# Fitting a nanobody to the helical face of a DUF2007 protein

A protein surface that mixes greasy and acidic side chains poses a chemical dilemma. Covering it sheds water from the nonpolar groups, which is favorable, but also from carboxylates and backbone carbonyls, which then need new hydrogen-bond partners. The largely helical site on this bacterial DUF2007 domain-containing protein presented that problem to a 123-residue nanobody.

Target sequence: MNWVTVHKANGVTAAEILKNMLESFGIPARVSYEAAGKIYGLTMDGMGVAALLVPENRAQEAQDILAEHFTVEA

Starting nanobody: QVQLVESGGGLVQAGGSLRLSCTASGRTSRIFAMAWFRQAPGKERDRVSAILIRSGKTWYHDSVKGRFTISRDNAKNTVYLQMNSLKPEDTAVYYCAARARSEDNPYGFSIYWGQGTQVTVSS

Residues are numbered sequentially along each chain, not by an antibody scheme. Nothing was measured experimentally: structures were predicted, and each outcome came from a model's rating of the interface.

At the start, the binder's CDR2 loop lay along the target's Asp64, Ile65 and Glu68, while CDR3 covered Ile17, Met21, Ser24 and Phe70. Each mutant was compared with the parent sequence, meaning the best design up to that point.

## Arg30 to Gln, Leu52 to Phe, Arg101 to Gly

This mutant was less likely to bind, by the model, and was discarded. In the parent sequence, Arg30 in CDR1 had grazed the target's Ala74, Leu52 in CDR2 had rested on Asp64, Ile65 and Glu68, and Arg101 in CDR3 had covered His69 and Val72. The model could not place the mutant reliably, leaving no new contacts to interpret.

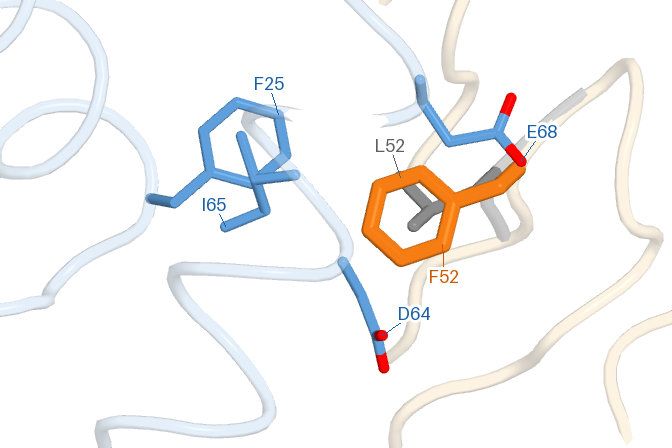
Binder Leu52 to Phe near target Phe25, Asp64, Ile65 and Glu68, with the old side chain gray, the new one orange and target residues blue. Only one of the repeated predictions is pictured each time, with dashes for its possible hydrogen bonds; the description keeps to bonds found in a majority of the models.

## Arg99 to Tyr, Pro106 to Met, Phe109 to Tyr

Together, these CDR3 edits were predicted to strengthen binding, and all three entered the parent sequence. Tyr99 kept arginine's hydrogen bonds to the target's Ser24 while packing against Ser24 and Phe25. Met106 lay against Phe70, which proline had only brushed. Tyr109 still covered Met21, reached Ile17, and hydrogen-bonded to the backbone of Asn20 and Met21. Tyrosine's pairing of a ring with a hydroxyl plausibly suited this partly polar surface, though the edits shared the credit.

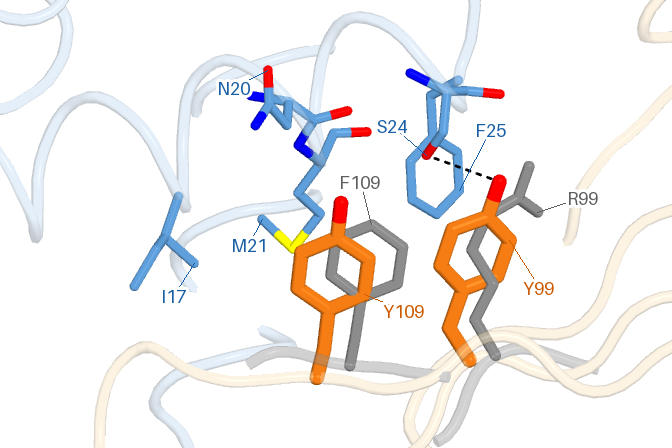
Binder Phe109 to Tyr and Arg99 to Tyr beside target Ile17, Asn20, Met21, Ser24 and Phe25.

## Gly108 to Ser

Serine at this CDR3 position was predicted to diminish binding, so glycine stayed. Both residues only skimmed the target's Ile17 and His69, and the binder's Arg54 even gained a hydrogen bond to Thr71. The contacts did not explain the result; the loop may have needed glycine's backbone freedom.

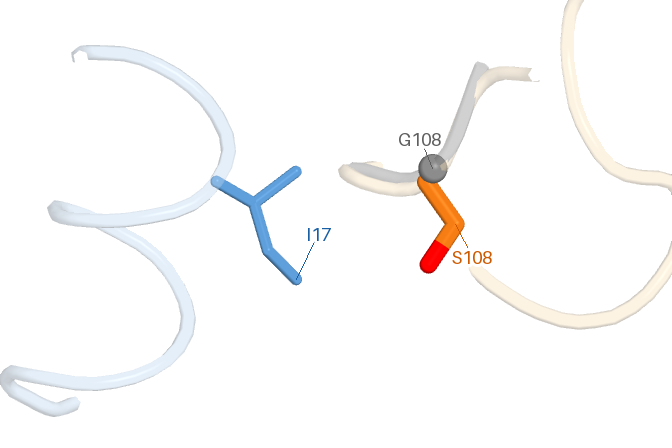
Binder Gly108 to Ser next to target Ile17.

## Arg54 to Trp, Arg101 to Gly, Tyr109 to Gln

The combination was inferior by the score and was dropped. Trp54 in CDR2 packed on the target's Glu68, Thr71 and Val72 but lacked arginine's hydrogen bond to the Val72 backbone. Gly101 gave up a salt bridge with Glu73 and hydrogen bonds to the backbone of Glu68, His69 and Thr71. Gln109 retained only the packing on Met21. The added ring apparently could not offset so many lost polar contacts.

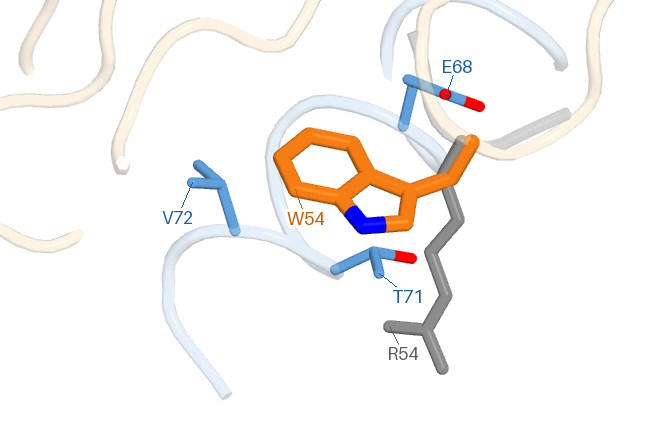
Binder Arg54 to Trp beside target Glu68, Thr71 and Val72.

## Ser29 to Arg, Ile31 to Phe, Phe32 to Arg

With these CDR1 edits, the nanobody was predicted to bind more weakly, and none was kept. Position 29 still hardly reached the target's Glu73, and position 31 made no lasting contact in either form. Arg32 stayed against His69 and hydrogen-bonded to the Thr71 backbone, but abandoned phenylalanine's packing on Met21 and Glu68. Uncovering the nonpolar Met21 was one plausible cost.

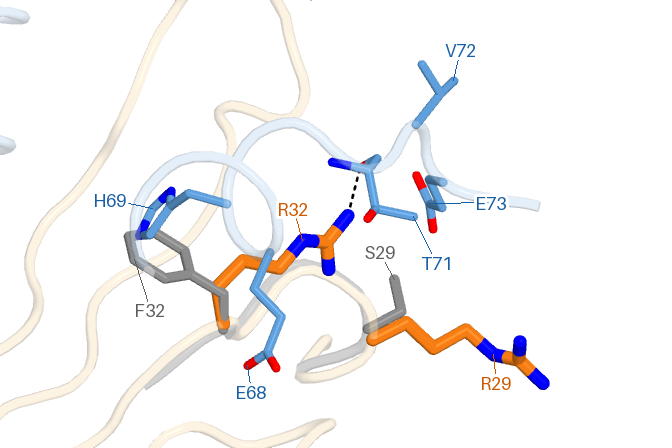
Binder Phe32 to Arg and Ser29 to Arg near target Glu68, His69, Thr71, Val72 and Glu73, with the old binder overlaid on the new pose.

## Lys57 to His

The model predicted that histidine here would weaken binding, and lysine was retained. This CDR2 residue packed against the target's Asp64 in both forms, but lysine's salt bridge became a hydrogen bond. Histidine is mostly uncharged at neutral pH, so the carboxylate probably preferred lysine's full positive charge.

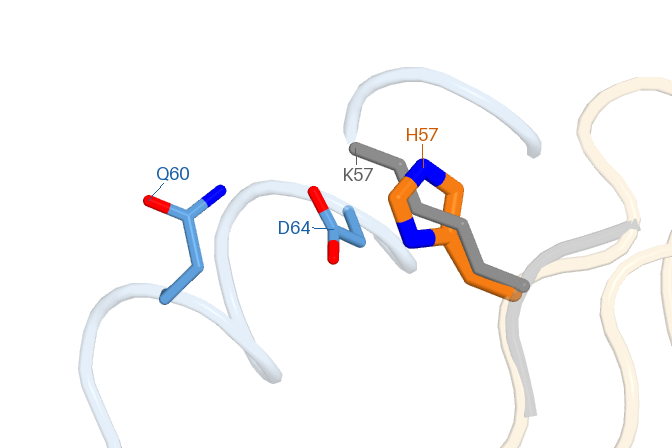
Binder Lys57 to His near target Gln60 and Asp64.

## Tyr109 to Leu

Leucine left the nanobody less likely to bind, by the model, so tyrosine remained. Leu109 covered the target's Met21 but lost Ile17 and the hydrogen bonds to the Asn20 and Met21 backbone. The binder's Tyr99, Arg101 and Tyr107 each lost a hydrogen bond too, although Arg101 found another. This single edit suggested that hydrophobicity alone could not replace tyrosine's reach and hydroxyl.

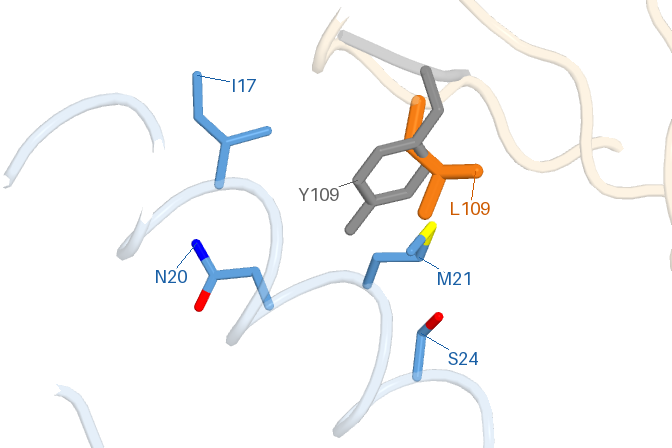
Binder Tyr109 to Leu facing target Ile17, Asn20, Met21 and Ser24.

## Leu52 to Phe, Tyr99 to Phe, Tyr109 to Phe

Three phenylalanines were predicted to diminish binding and were set aside. Phe52 touched the same target residues as leucine. Phe99 still packed on the target's Ser24 and Phe25, and Phe109 on Ile17 and Met21, but both lost their hydrogen bonds. The missing hydroxyls were the likeliest cause, although a cost from Phe52 could not be excluded.

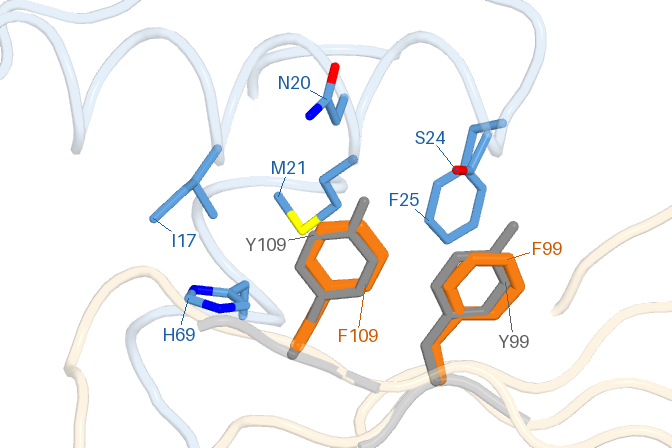
Binder Tyr109 to Phe and Tyr99 to Phe with target Ile17, Asn20, Met21, Ser24, Phe25 and His69.

## Gly108 to Tyr

This mutant was inferior by the score, and the parent sequence stood. Tyr108 packed against the target's Ile17, which glycine had scarcely reached, so the new contact offered no explanation. With small serine and large tyrosine both disfavored, a backbone preference for glycine seemed more plausible than a simple size limit.

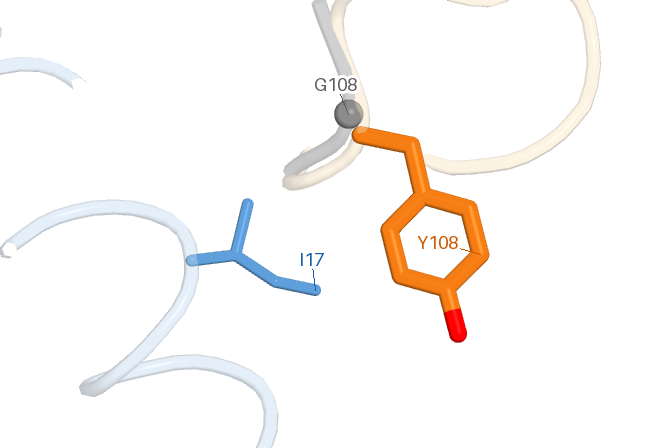
Binder Gly108 to Tyr alongside target Ile17.

## Ile53 to Gly, Tyr99 to Arg, Tyr109 to Arg

These edits were predicted to weaken binding greatly and were rejected. Ile53 in CDR2 had hydrogen-bonded through its backbone to the target's Glu68, and the tyrosines had covered Ile17, Met21, Ser24 and Phe25. No trustworthy arrangement emerged for the mutant. Glycine may have loosened CDR2, and two added charges may have suited the largely nonpolar patch poorly.

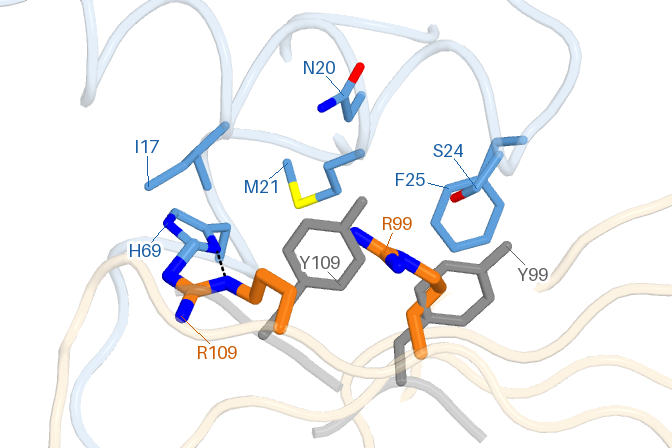
Binder Tyr109 to Arg and Tyr99 to Arg near target Ile17, Asn20, Met21, Ser24, Phe25 and His69.

## Leu52 to Met, Gly108 to Phe, Tyr109 to Phe

The resulting nanobody was predicted to bind more weakly and went no further. Met52 kept the target's Ile65 and Glu68 but lost Asp64. Phe108 packed on Ile17, while Phe109 held only Met21, without tyrosine's hydrogen bonds. The result agreed with earlier edits at 108 and 109, without separating their effects.

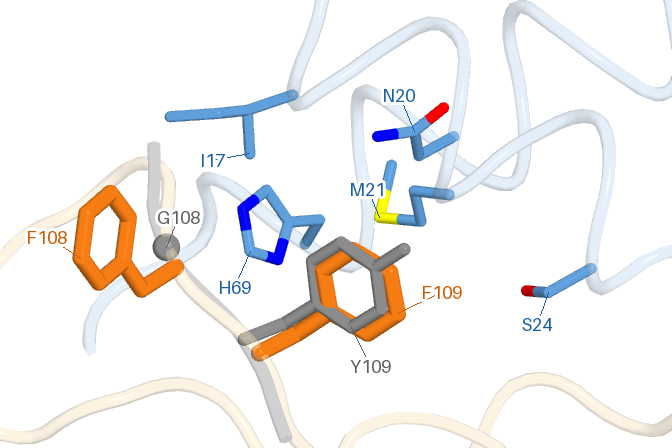
Binder Tyr109 to Phe and Gly108 to Phe beside target Ile17, Asn20, Met21, Ser24 and His69.

## Ser55 to Trp

Tryptophan in this CDR2 position was predicted to diminish binding, so serine stayed. Ser55 had bonded to the target's Glu68 through both backbone and side chain. Trp55 kept the backbone bond and packed on Asp64, while the binder's Arg101 rearranged its contacts. A small hydroxyl probably served the carboxylate better than a bulky ring.

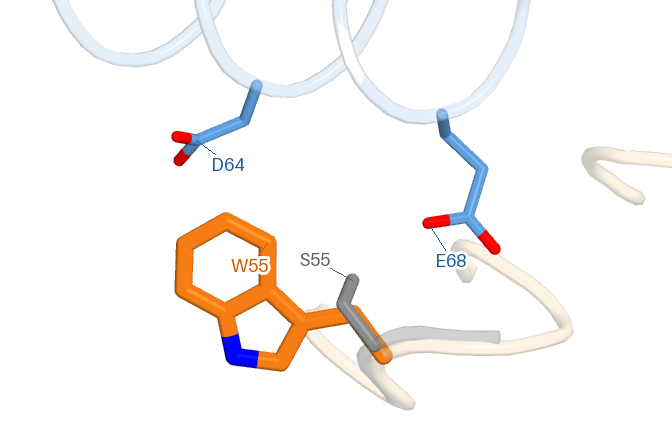
Binder Ser55 to Trp near target Asp64 and Glu68.

## Ile111 to Leu

This CDR3 edit was superior by the score and joined the parent sequence. Both isomers made only glancing contact with the target's Ser24. Elsewhere, the binder's Ala50 lost its packing on Phe25, and Trp59 lost a hydrogen bond to Glu61. Nothing in these contacts accounted for the gain, which may have arisen within the loop.

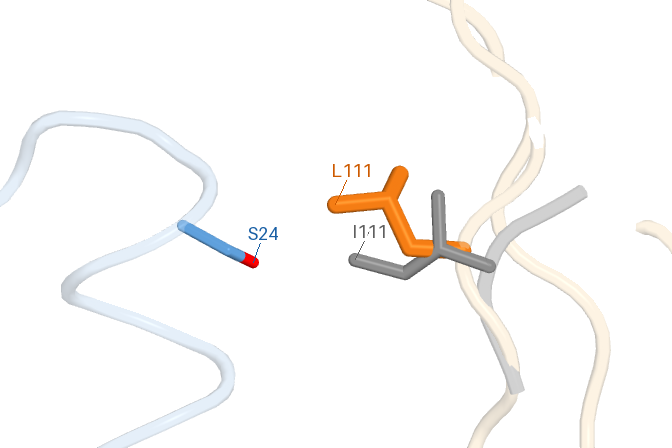
Binder Ile111 to Leu near target Ser24.

## Arg54 to Gly, Tyr99 to Arg, Tyr107 to Asp

By the model, this mutant was far less likely to bind, and it was abandoned. Gly54 kept its backbone bond to the target's Glu68 but lost Thr71. Arg99 preserved packing on Ser24 and Phe25 but no longer bonded to their backbone. Tyr107 in CDR3 had packed on Ala14, Ile17, Leu18 and Phe70 and bonded through its backbone to His69; aspartate hardly touched any of them. Offering a short, charged group to that hydrophobic cluster was probably costly, though it was never tested alone.

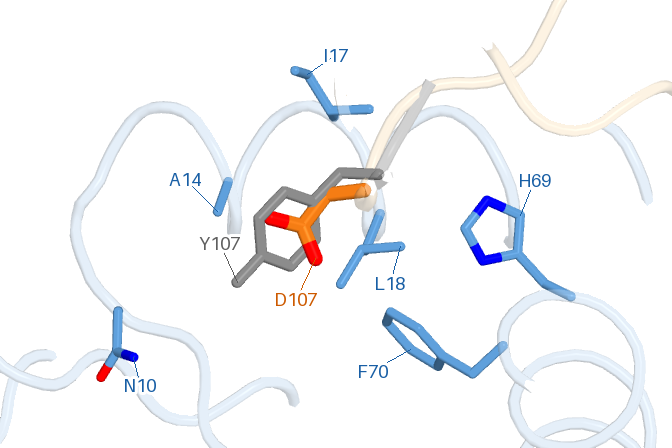
Binder Tyr107 to Asp with target Asn10, Ala14, Ile17, Leu18, His69 and Phe70.

## Trp59 to Ser, Glu103 to Pro, Ser110 to Thr

This set was predicted to boost binding and was carried forward. Ser59 in CDR2 gave up tryptophan's packing on the target's Glu61 and Asp64. In CDR3, Pro103 just grazed Ala74, and position 110 still had no steady partner. Elsewhere, the binder's Phe32 gained Val72 and Ala50 regained Phe25, while framework Arg47 lost its salt bridge with Glu61. Proline may have stiffened CDR3 and removed a charge unfavorable near an acidic target, but the contacts gave no clear explanation.

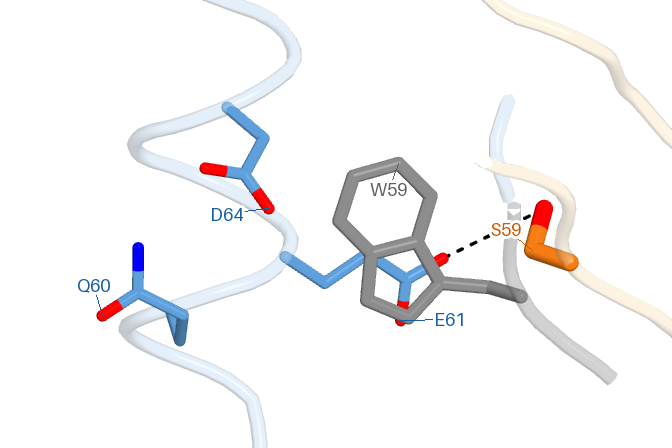
Binder Trp59 to Ser near target Gln60, Glu61 and Asp64.

## Phe32 to Gln

Glutamine here was predicted to weaken binding sharply, so phenylalanine was kept. Gln32 still touched the target's Met21, Glu68 and His69 and hydrogen-bonded to the Ile65 backbone, but lost Val72. The nanobody shifted on the target, breaking Arg47's bond to the Phe25 backbone and Leu52's contact with Asp64. Taken with the arginine mutant, this suggested that a nonpolar ring helped seat the binder.

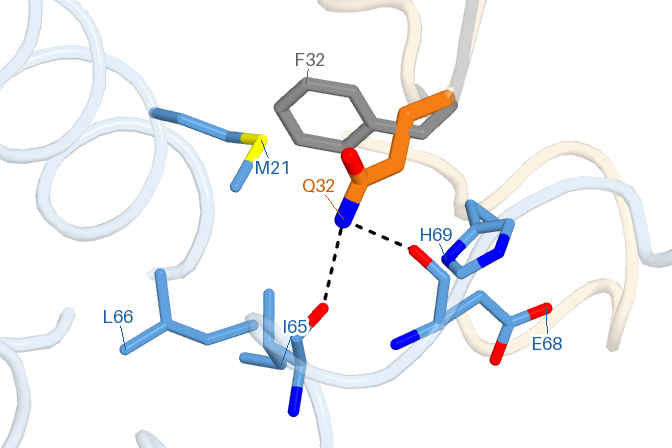
Binder Phe32 to Gln among target Met21, Ile65, Leu66, Glu68 and His69, with the old binder overlaid on the new pose.

## The resulting design

The best design carried Ser59, Tyr99, Pro103, Met106, Tyr109, Thr110 and Leu111. It had a confidently modelled interface and was predicted to bind far more tightly than the starting nanobody.

Final sequence: QVQLVESGGGLVQAGGSLRLSCTASGRTSRIFAMAWFRQAPGKERDRVSAILIRSGKTSYHDSVKGRFTISRDNAKNTVYLQMNSLKPEDTAVYYCAAYARSPDNMYGYTLYWGQGTQVTVSS

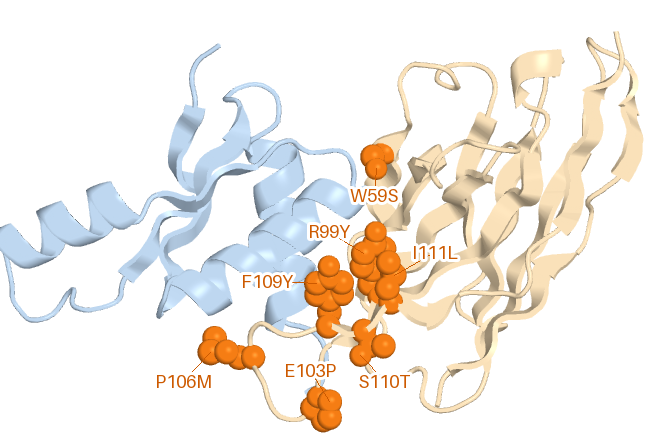
The whole final complex, with the target pale blue, the binder pale orange and side chains that differ from the start as orange spheres.

## What this target asked of a binder

The predictions favored aromatic rings over the target's nonpolar patches: the binder's Phe32 on Met21 and His69, and Tyr107 on Ala14, Leu18 and Phe70, flanked by Met106. At binder positions 99 and 109 they favored tyrosine, which combined packing with hydrogen bonds at the target's Ser24 and Met21.

On the acidic helix, the favored binder residues were Lys57 against Asp64, Leu52 against Ile65, and Ser55 with the backbone of 53 to 55 around Glu68. Arg101 supplied hydrogen bonds to the target's backbone at Phe70 and Val72.

The predictions argued against swapping those rings for charged or amide side chains, removing the tyrosine hydroxyls, adding bulk at 55 or replacing Gly108. Extra contact was an unreliable guide: the modelled interface favored covering nonpolar surface while keeping the neighboring polar groups paired.